A minibinder for a LytR/AlgR family response regulator

The target is a LytR/AlgR family response regulator transcription factor from Bacteroidota, possibly a single domain of it.

Target sequence: RPSPELPETPYLLVNVNKKRVKIFLADILYIESKKEYINIVTSQQAYLTKYPLGEIDQQLDKARFIRIHRSFIVAKEKIRAFNSAEVEIGGEQIPIGRSYKELVLSMLGEPLG

Starting binder: SVEEEIREIEEEIEETLSEIFKNFPDIVLKIPGGSARAARRYFEWRLRRAEGEPEELRELFRRIIELYDRLEALQ

The two are predicted to dock like this:
């Protein structure tokens, strides 16, 4: 039974530059803490909004988003490569925090070789 | 009509969201897709986390929960 009036894609509503912006979760590559702001990086652009990383971490689905560093949350499905020290997303190398390594590797699996 | 009622409720939801962002500009909301029930459950979860927040925000969460409940009943 189709329901075309209700989107099935979850999104964030955030203030960016005094405008309410819709950011689809499926487009997010990673989220980076920058002092009192977070930088939400998507495949199309990045959005800077004043919000704590820990608070958005609590709202995101842990099966799809992984906190890999005190300053970084990444979308698991967007990881192109990883090792014990970092993940590659969108041409960027994002570090895995020392205290995050056990959890992250258990969720991503052992790197090859 | 039911379609008109749905449209009116959706407008009230948008007005409520606008009021939330106007008065609490540092808020971030995750809107689950797919159903009014999912949205209602999300805002119920947010209301439970809002114990130390201003009463104005908690009342806006209660209002949007009620609106999604009405929308769910029409679908």
């Amino acid at each position: 039974r189709p329901s075309p009036e209700l989107p099935e894609t979850p999104y964030l509503l955030v203030n960016v530059n005094k405008k309410r912006v819709k950011i689809f979760l499926a487009d997010i590559l990673y989220i980076e803490s920058k002092k009192e702001y977070i930088n939400i990086v998507t495949s199309q652009q990045a959005y800077l909004t004043k919000y704590p990383l820990g608070e958005i971490d609590q709202q995101l689905d842990k099966a799809r988003f992984i906190r890999i560093h005190r300053s970084f949350i990444v979308a698991k499905e967007k990881i192109r490569a990883f090792n014990s020290a970092e993940v590659e997303i969108g041409g960027e190398q994002i570090p895995i925090g020392r205290s995050y390594k056990e959890l992250v590797l258990s969720m991503l699996g052992e790197p090859l070789g | 009509s039911v379609e008109e009622e749905i449209r009116e409720i959706e407008e009230e939801i948008e007005e409520t969201l606008s009021e939330i962002f106007k008065n609490f500009p540092d808020i971030v909301l995750k809107i689950p897709g797919g159903s009014a029930r999912a949205a209602r459950r999300y805002f119920e979860w947010r209301l439970r986390r809002a114990e130390g927040e201003p009463e104005e925000l908690r009342e806006l969460f209660r209002r949007i929960i009620e609106l999604y409940d009405r929308l769910e009943a029409l679908q």

No experiment stands behind what follows: every structure and every outcome is a prediction.

Round 1. We begin with three substitutions in the binder: S18P, L29H and G33V. S18, in the first helix, hydrogen-bonds to target R20; L29, in the strand, pairs backbone to backbone with target L13; and G33, in a loop, grazes target E8 to P10. Relative to the starting design, our reference, predicted affinity is sharply lowered. No reliable complex emerges. Proline may disrupt the helix, histidine may be too polar, or valine may strain the loop, but we cannot separate these.

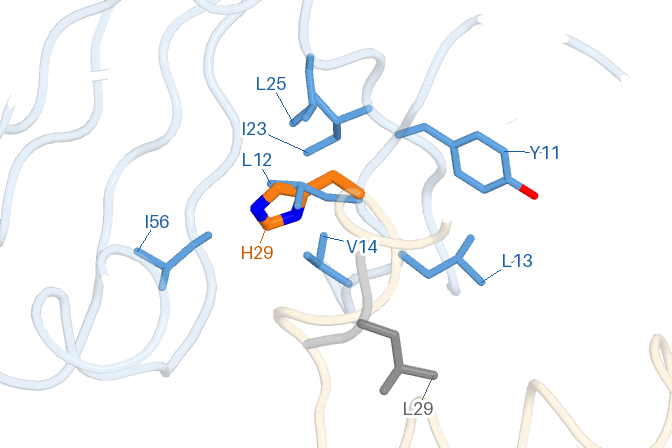
L29H, laid onto the earlier pose near target L12, L13 and V14, with the old side chain gray, the new one orange and target residues blue. These views use one predicted model apiece and draw its polar contacts as dashes; the text counts only contacts that most of the models share.

Round 2. Now take L29V alone, at the strand position that pairs with target L13. The predicted effect on affinity is beneficial, and this becomes the reference. V29 keeps the backbone hydrogen bond and adds packing against L13, although binder K30 loses its contact with target L25 and one hydrogen bond to target Q59. Beta-branched valine favors strands, so it plausibly steadies the pairing.

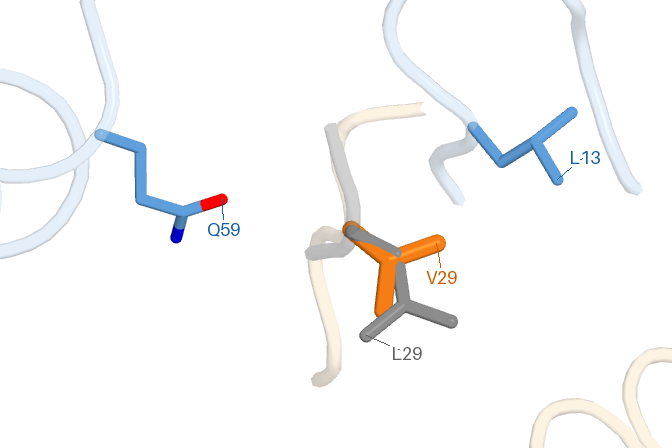
L29V with target L13 and Q59.

Round 3. E14A replaces a glutamate in the first helix that forms a salt bridge with target R20. The likely effect is that binding gets much weaker. The binder no longer finds a convincing placement. Alanine suits a helix well, so the probable cause is the missing negative charge opposite the arginine.

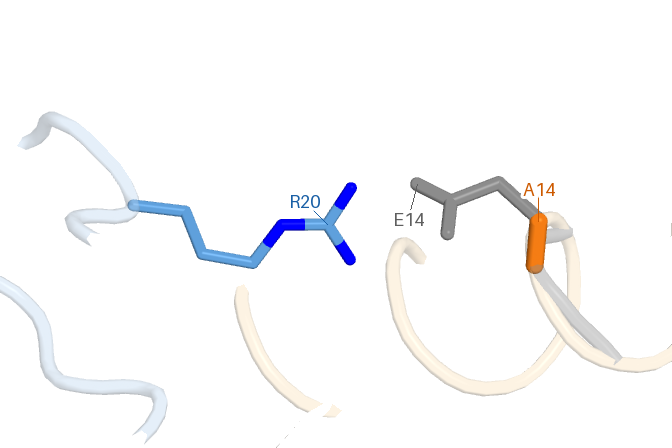
E14A, laid onto the earlier pose, with target R20.

Round 4. Next come I31V and Q75N. Strand residue I31 pairs with the backbone of target Y11 and rests against target Y11 and L13, while Q75, at the binder's tip, has no lasting partner. When you put both into the binder, predicted affinity falls steeply. V31 keeps those contacts and N75 brushes target P2, but binder D26 leaves target K50 and binder V29 stops packing on L13. Valine may fill the space less well, though these modest changes hardly explain so large a drop.

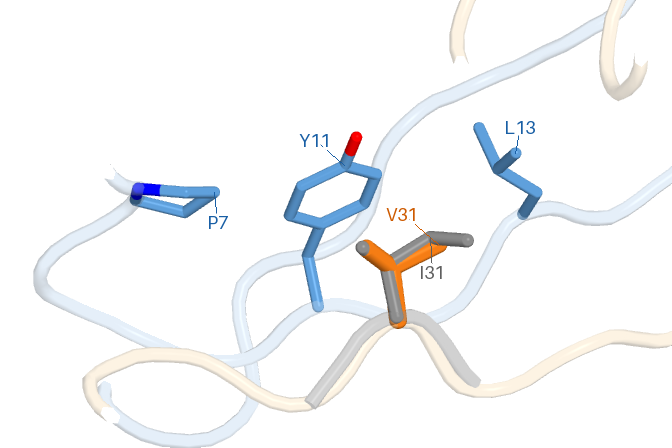
I31V with target P7, Y11 and L13.

Round 5. Q75E puts a negative charge on that same unengaged terminal residue. Provided it is present, the binder's grip on the target is expected to stay about the same, and we keep the reference. E75 finds no steady partner either, which is presumably why the charge matters so little.

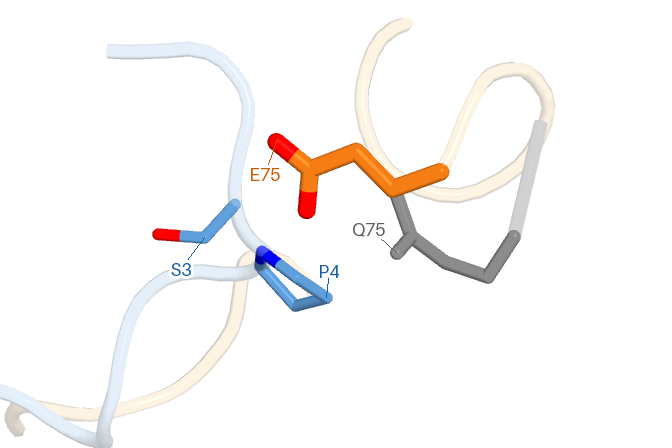
Q75E with target S3 and P4.

Round 6. Here we combine D26I and A36G. D26, in the loop before the strand, lies against target K50; A36, in the second helix, makes no regular contact. Following these substitutions, predicted binding is greatly reduced. The model cannot settle on a complex. Isoleucine removes a polar group beside a lysine, and glycine tends to destabilize helices, so either could be responsible.

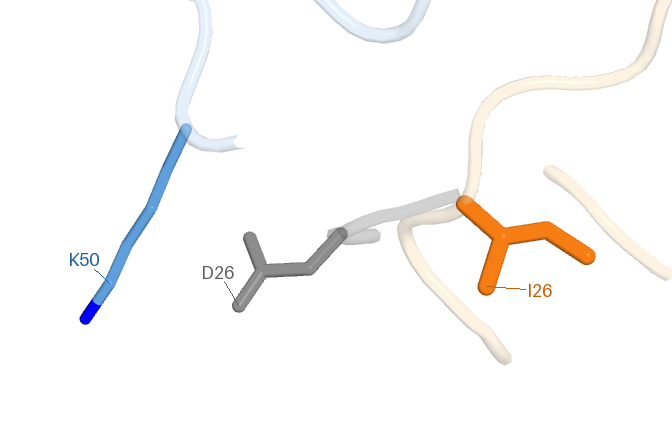
D26I with target K50.

Round 7. Consider L17K, A36W and Q75Y. L17, in the first helix, lightly touches target L13 and R20, while A36 and Q75 have no steady partners. Relative to the reference, predicted affinity is much lower. No dependable arrangement appears. Lysine would bring a positive charge near both a leucine and an arginine, a poor match for either, but the bulky tryptophan or the tyrosine may contribute.

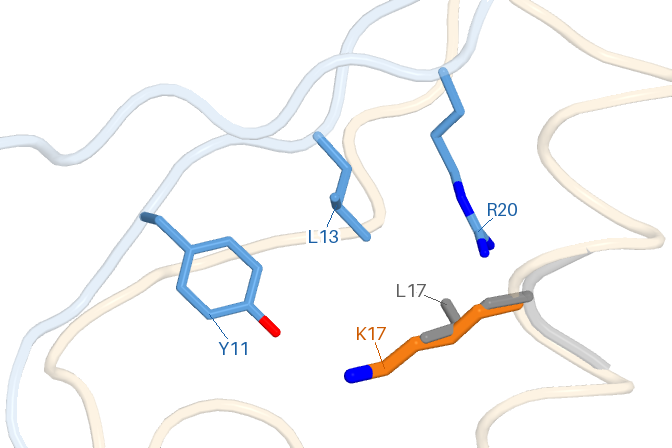
L17K, laid onto the earlier pose, with target Y11, L13 and R20.

Round 8. E10L and L71Y alter the first and third helices, where neither original residue makes steady contact with the target. The computed effect on affinity is beneficial, and both enter the reference. L10 now lies against target P4 and E5, Y71 against target L6, and binder R7 also meets P4. The two hydrophobic side chains appear to give the target's N-terminal loop a surface to rest on, though we cannot divide the credit.

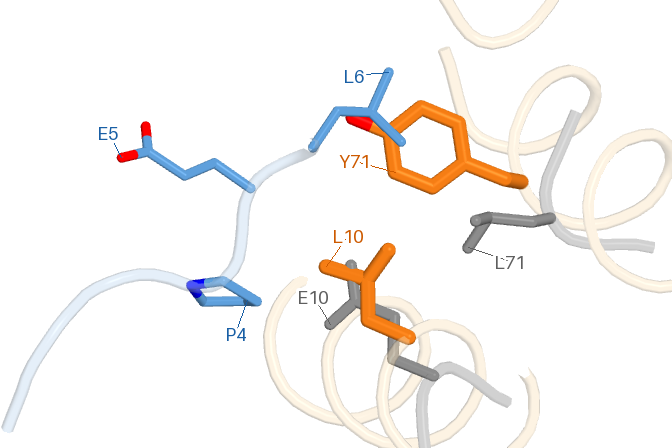
E10L and L71Y with target P4, E5 and L6.

Round 9. We turn to F21A and Y42R. F21, in the first helix, covers target L13, V14 and R20; Y42, in the second, packs against and hydrogen-bonds to target Q59. The likely effect is that binding gets far weaker. The predicted complex becomes unreliable. Alanine cannot cover what a phenyl ring does, and arginine is a flexible, charged stand-in for tyrosine, so both sides of the interface may suffer.

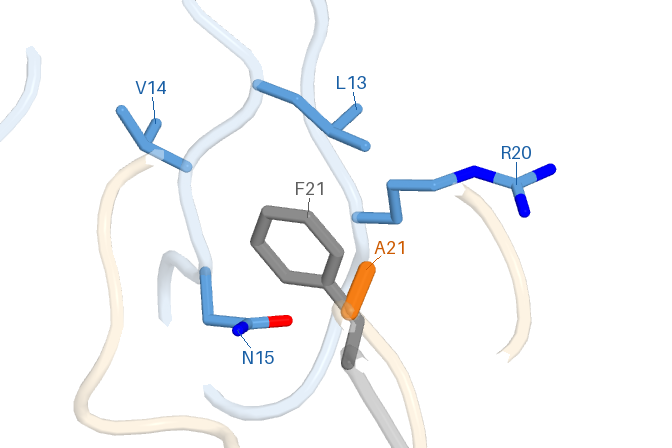
F21A with target L13, V14, N15 and R20.

Round 10. The substitutions are R7Y, I27R and K30R. Helix residue R7 contacts target P4; loop residue I27 skims target L13 to N15 and Y51; and strand residue K30 lies on target L12 and bonds to the backbone of target Q59. When you put these in, predicted affinity falls a long way. Yet Y7 adds target R1, R27 skims the same residues, and R30 gains a hydrogen bond to Q59. Elsewhere, binder V28 and Y68 pick up target I56 and L6, respectively, while binder R46 loses its bond to Q59. The contacts leave this result unexplained.

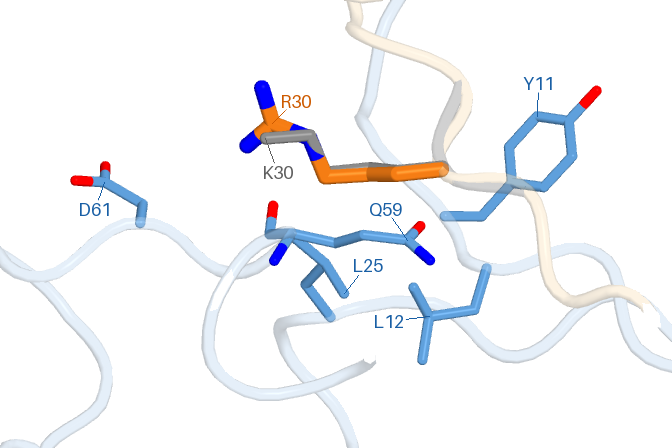
K30R with target Y11, L12, L25, Q59 and D61.

Round 11. Now we pair K30P with R46K. K30 touches target L12 and Q59, and R46, in the second helix, hydrogen-bonds to that same glutamine. With both present, the binder's hold is predicted to loosen drastically. No trustworthy binding mode remains. Proline lacks a backbone NH and fits strands poorly, making it a natural suspect, although the shorter lysine may also fail to reach Q59.

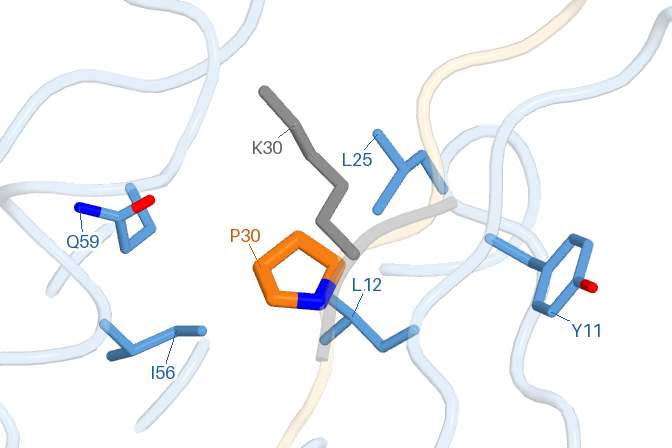
K30P with target Y11, L12, L25, I56 and Q59.

Round 12. This round brings D26W, I31V and R46Y. D26 meets target K50, I31 pairs with target Y11 and packs on Y11 and L13, and R46 bonds to target Q59. Following these substitutions, modelled binding is severely reduced. The binder's position becomes uncertain. I31V has now appeared in two poor variants, but never alone, and the two new aromatic rings could just as well crowd the interface.

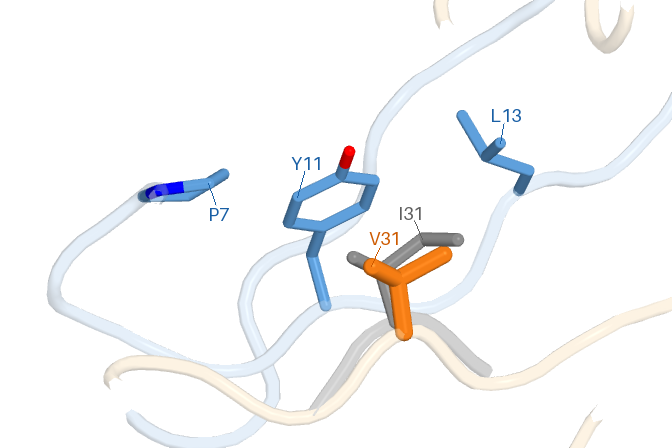
I31V with target P7, Y11 and L13.

Round 13. Consider V28T and G33A, in the loops flanking the strand. V28 nestles against target V14 and Y51, with a backbone hydrogen bond to target Q59, and G33 grazes target P7 to P10. Against the reference, predicted affinity is lowered substantially. The binder docks differently: T28 bonds to target N15 and T49 and touches V16, while A33 pairs with target Q44. A hydroxyl at a hydrophobic site, or a stiffer loop, may disfavor the original placement.

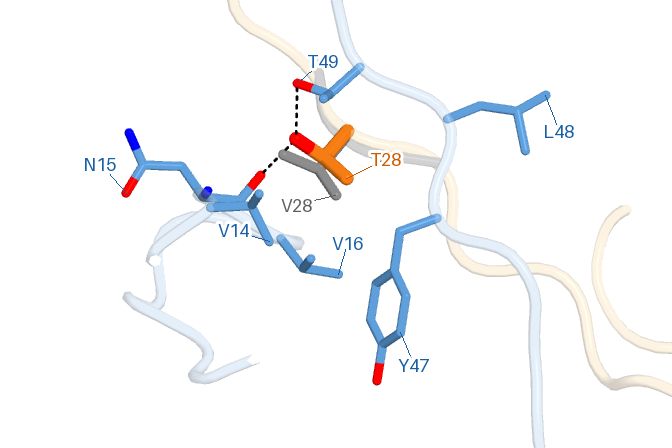
V28T, with the old binder laid onto the new pose, near target N15, V16 and T49.

Round 14. Next are I6K, K30D and S35T. I6, in the first helix, rests on target P4, K30 engages target L12 and Q59, and loop residue S35 just reaches target L6. The expected effect on affinity is strongly detrimental. Again the binder shifts, leaving D30 against target Y47, and K6 and T35 without steady partners. Short, charged aspartate probably covers L12 poorly, and losing the isoleucine may compound that.

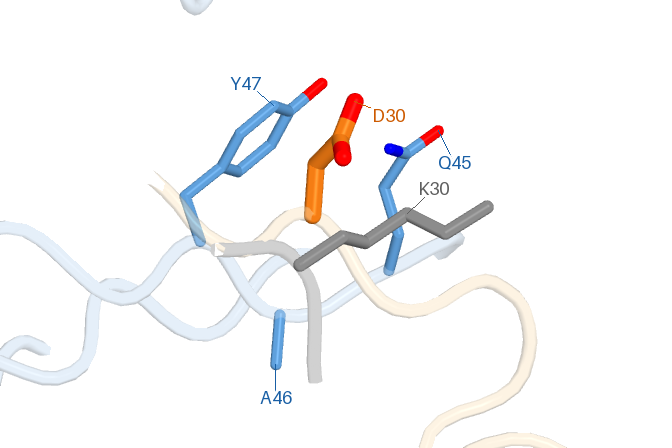
K30D, with the old binder laid onto the new pose, near target Q45, A46 and Y47.

Round 15. We try P25Q, D26Q and W45S. The backbone of loop residue P25 hydrogen-bonds to target N15, D26 lies beside target K50, and W45, in the second helix, spreads across target Q58 and Q59. The likely effect is that binding gets a great deal weaker. No well-defined complex is found. Serine gives up the tryptophan's broad surface, a plausible cause, though the loop substitutions cannot be excluded.

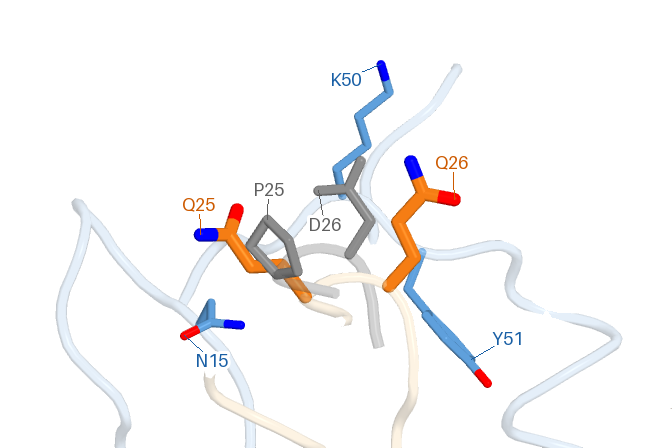
D26Q and P25Q with target N15, K50 and Y51.

Round 16. Here are P25K, D26N and K30L, at the positions facing target N15, K50, and L12 and Q59, respectively. When you put them into the binder, predicted affinity rises, and all three join the reference. K25 keeps the backbone bond to N15, N26 stays against K50, and L30 packs on target L12 and L25. Binder F24 adds a backbone bond to N15, and binder E11 and L17 meet target P4 and L13, respectively. Binder residues 28 and 30 give up their bonds to Q59. A leucine against two leucines is a good hydrophobic match, and removing proline may let the loop adjust, but neither is tested alone.

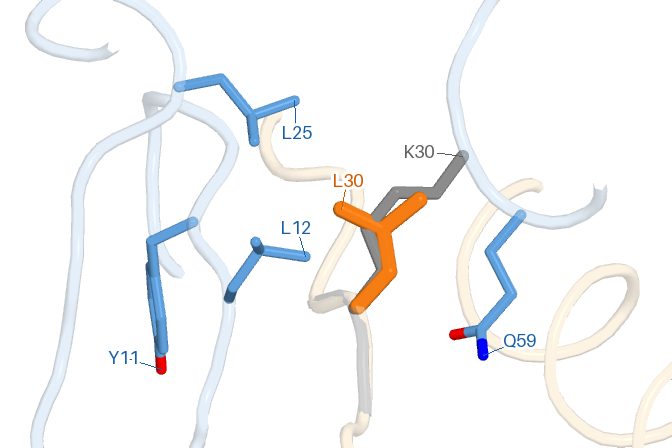
K30L with target Y11, L12, L25 and Q59.

Round 17. I27V shortens the loop residue that skims target L13 to N15 and Y51. Provided it is present, the binder's predicted hold stays much as it is, so the reference stands. V27 makes the same glancing contacts, while binder E11 slips off target P4. The lost methyl group apparently contributes little.

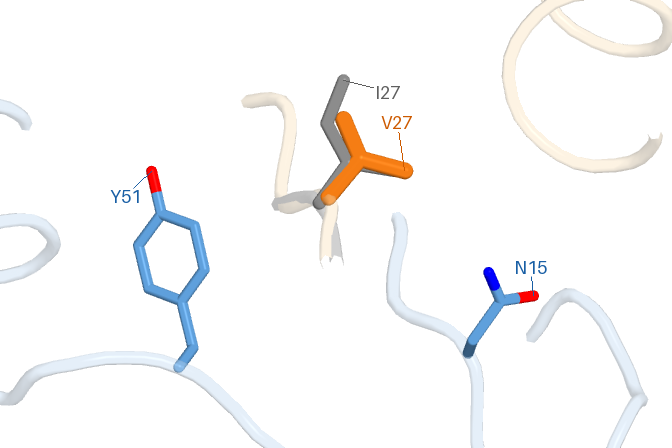
I27V with target N15 and Y51.

The best design overall is that of round 16, carrying E10L, P25K, D26N, L29V, K30L and L71Y. It is predicted to bind far better than the starting design, with a confidently modelled interface.

Final binder: SVEEEIREILEEIEETLSEIFKNFKNIVVLIPGGSARAARRYFEWRLRRAEGEPEELRELFRRIIELYDRYEALQ

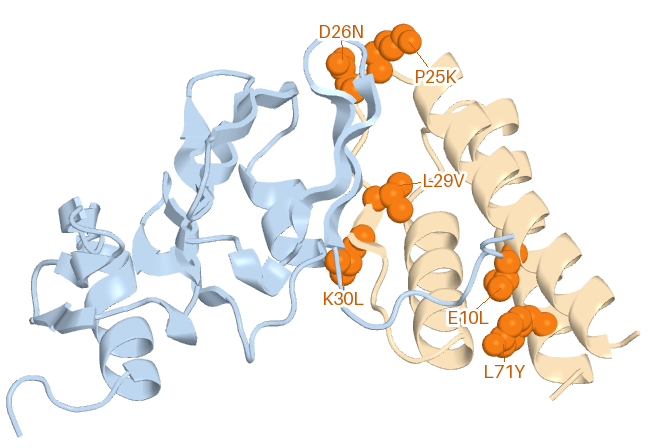
The whole final complex, with the target pale blue, the binder pale orange and the side chains that differ from the start as orange spheres.

So what does this target want? The predictions favor a binder strand that pairs with target Y11 and L13 and carries hydrophobic side chains: valine at 29, leucine at 30 and isoleucine at 31. Just before it, binder V28 covers target L12, V14 and Y51, small polar N26 meets target K50, and the backbone at 24 and 25 bonds to target N15.

From the binder's first helix, they favor an acid at 14 for target R20, with L17 and aromatic F21 over target L13. Binder L10 and Y71 offer hydrophobic surface to target P4 through L6. In the second helix, binder Y42, W45 and R46 gather around target Q59, while binder R49 forms a salt bridge with target E55.

The clearest thing to avoid is losing the charge at binder position 14. More tentatively, since these changes come only in combination, the predictions disfavor proline in the strand or first helix, shrinking F21 or W45, polar residues at 17, 28 or 29, and replacing G33. Valine at 27 and glutamate at 75 appear tolerated but bring no predicted gain.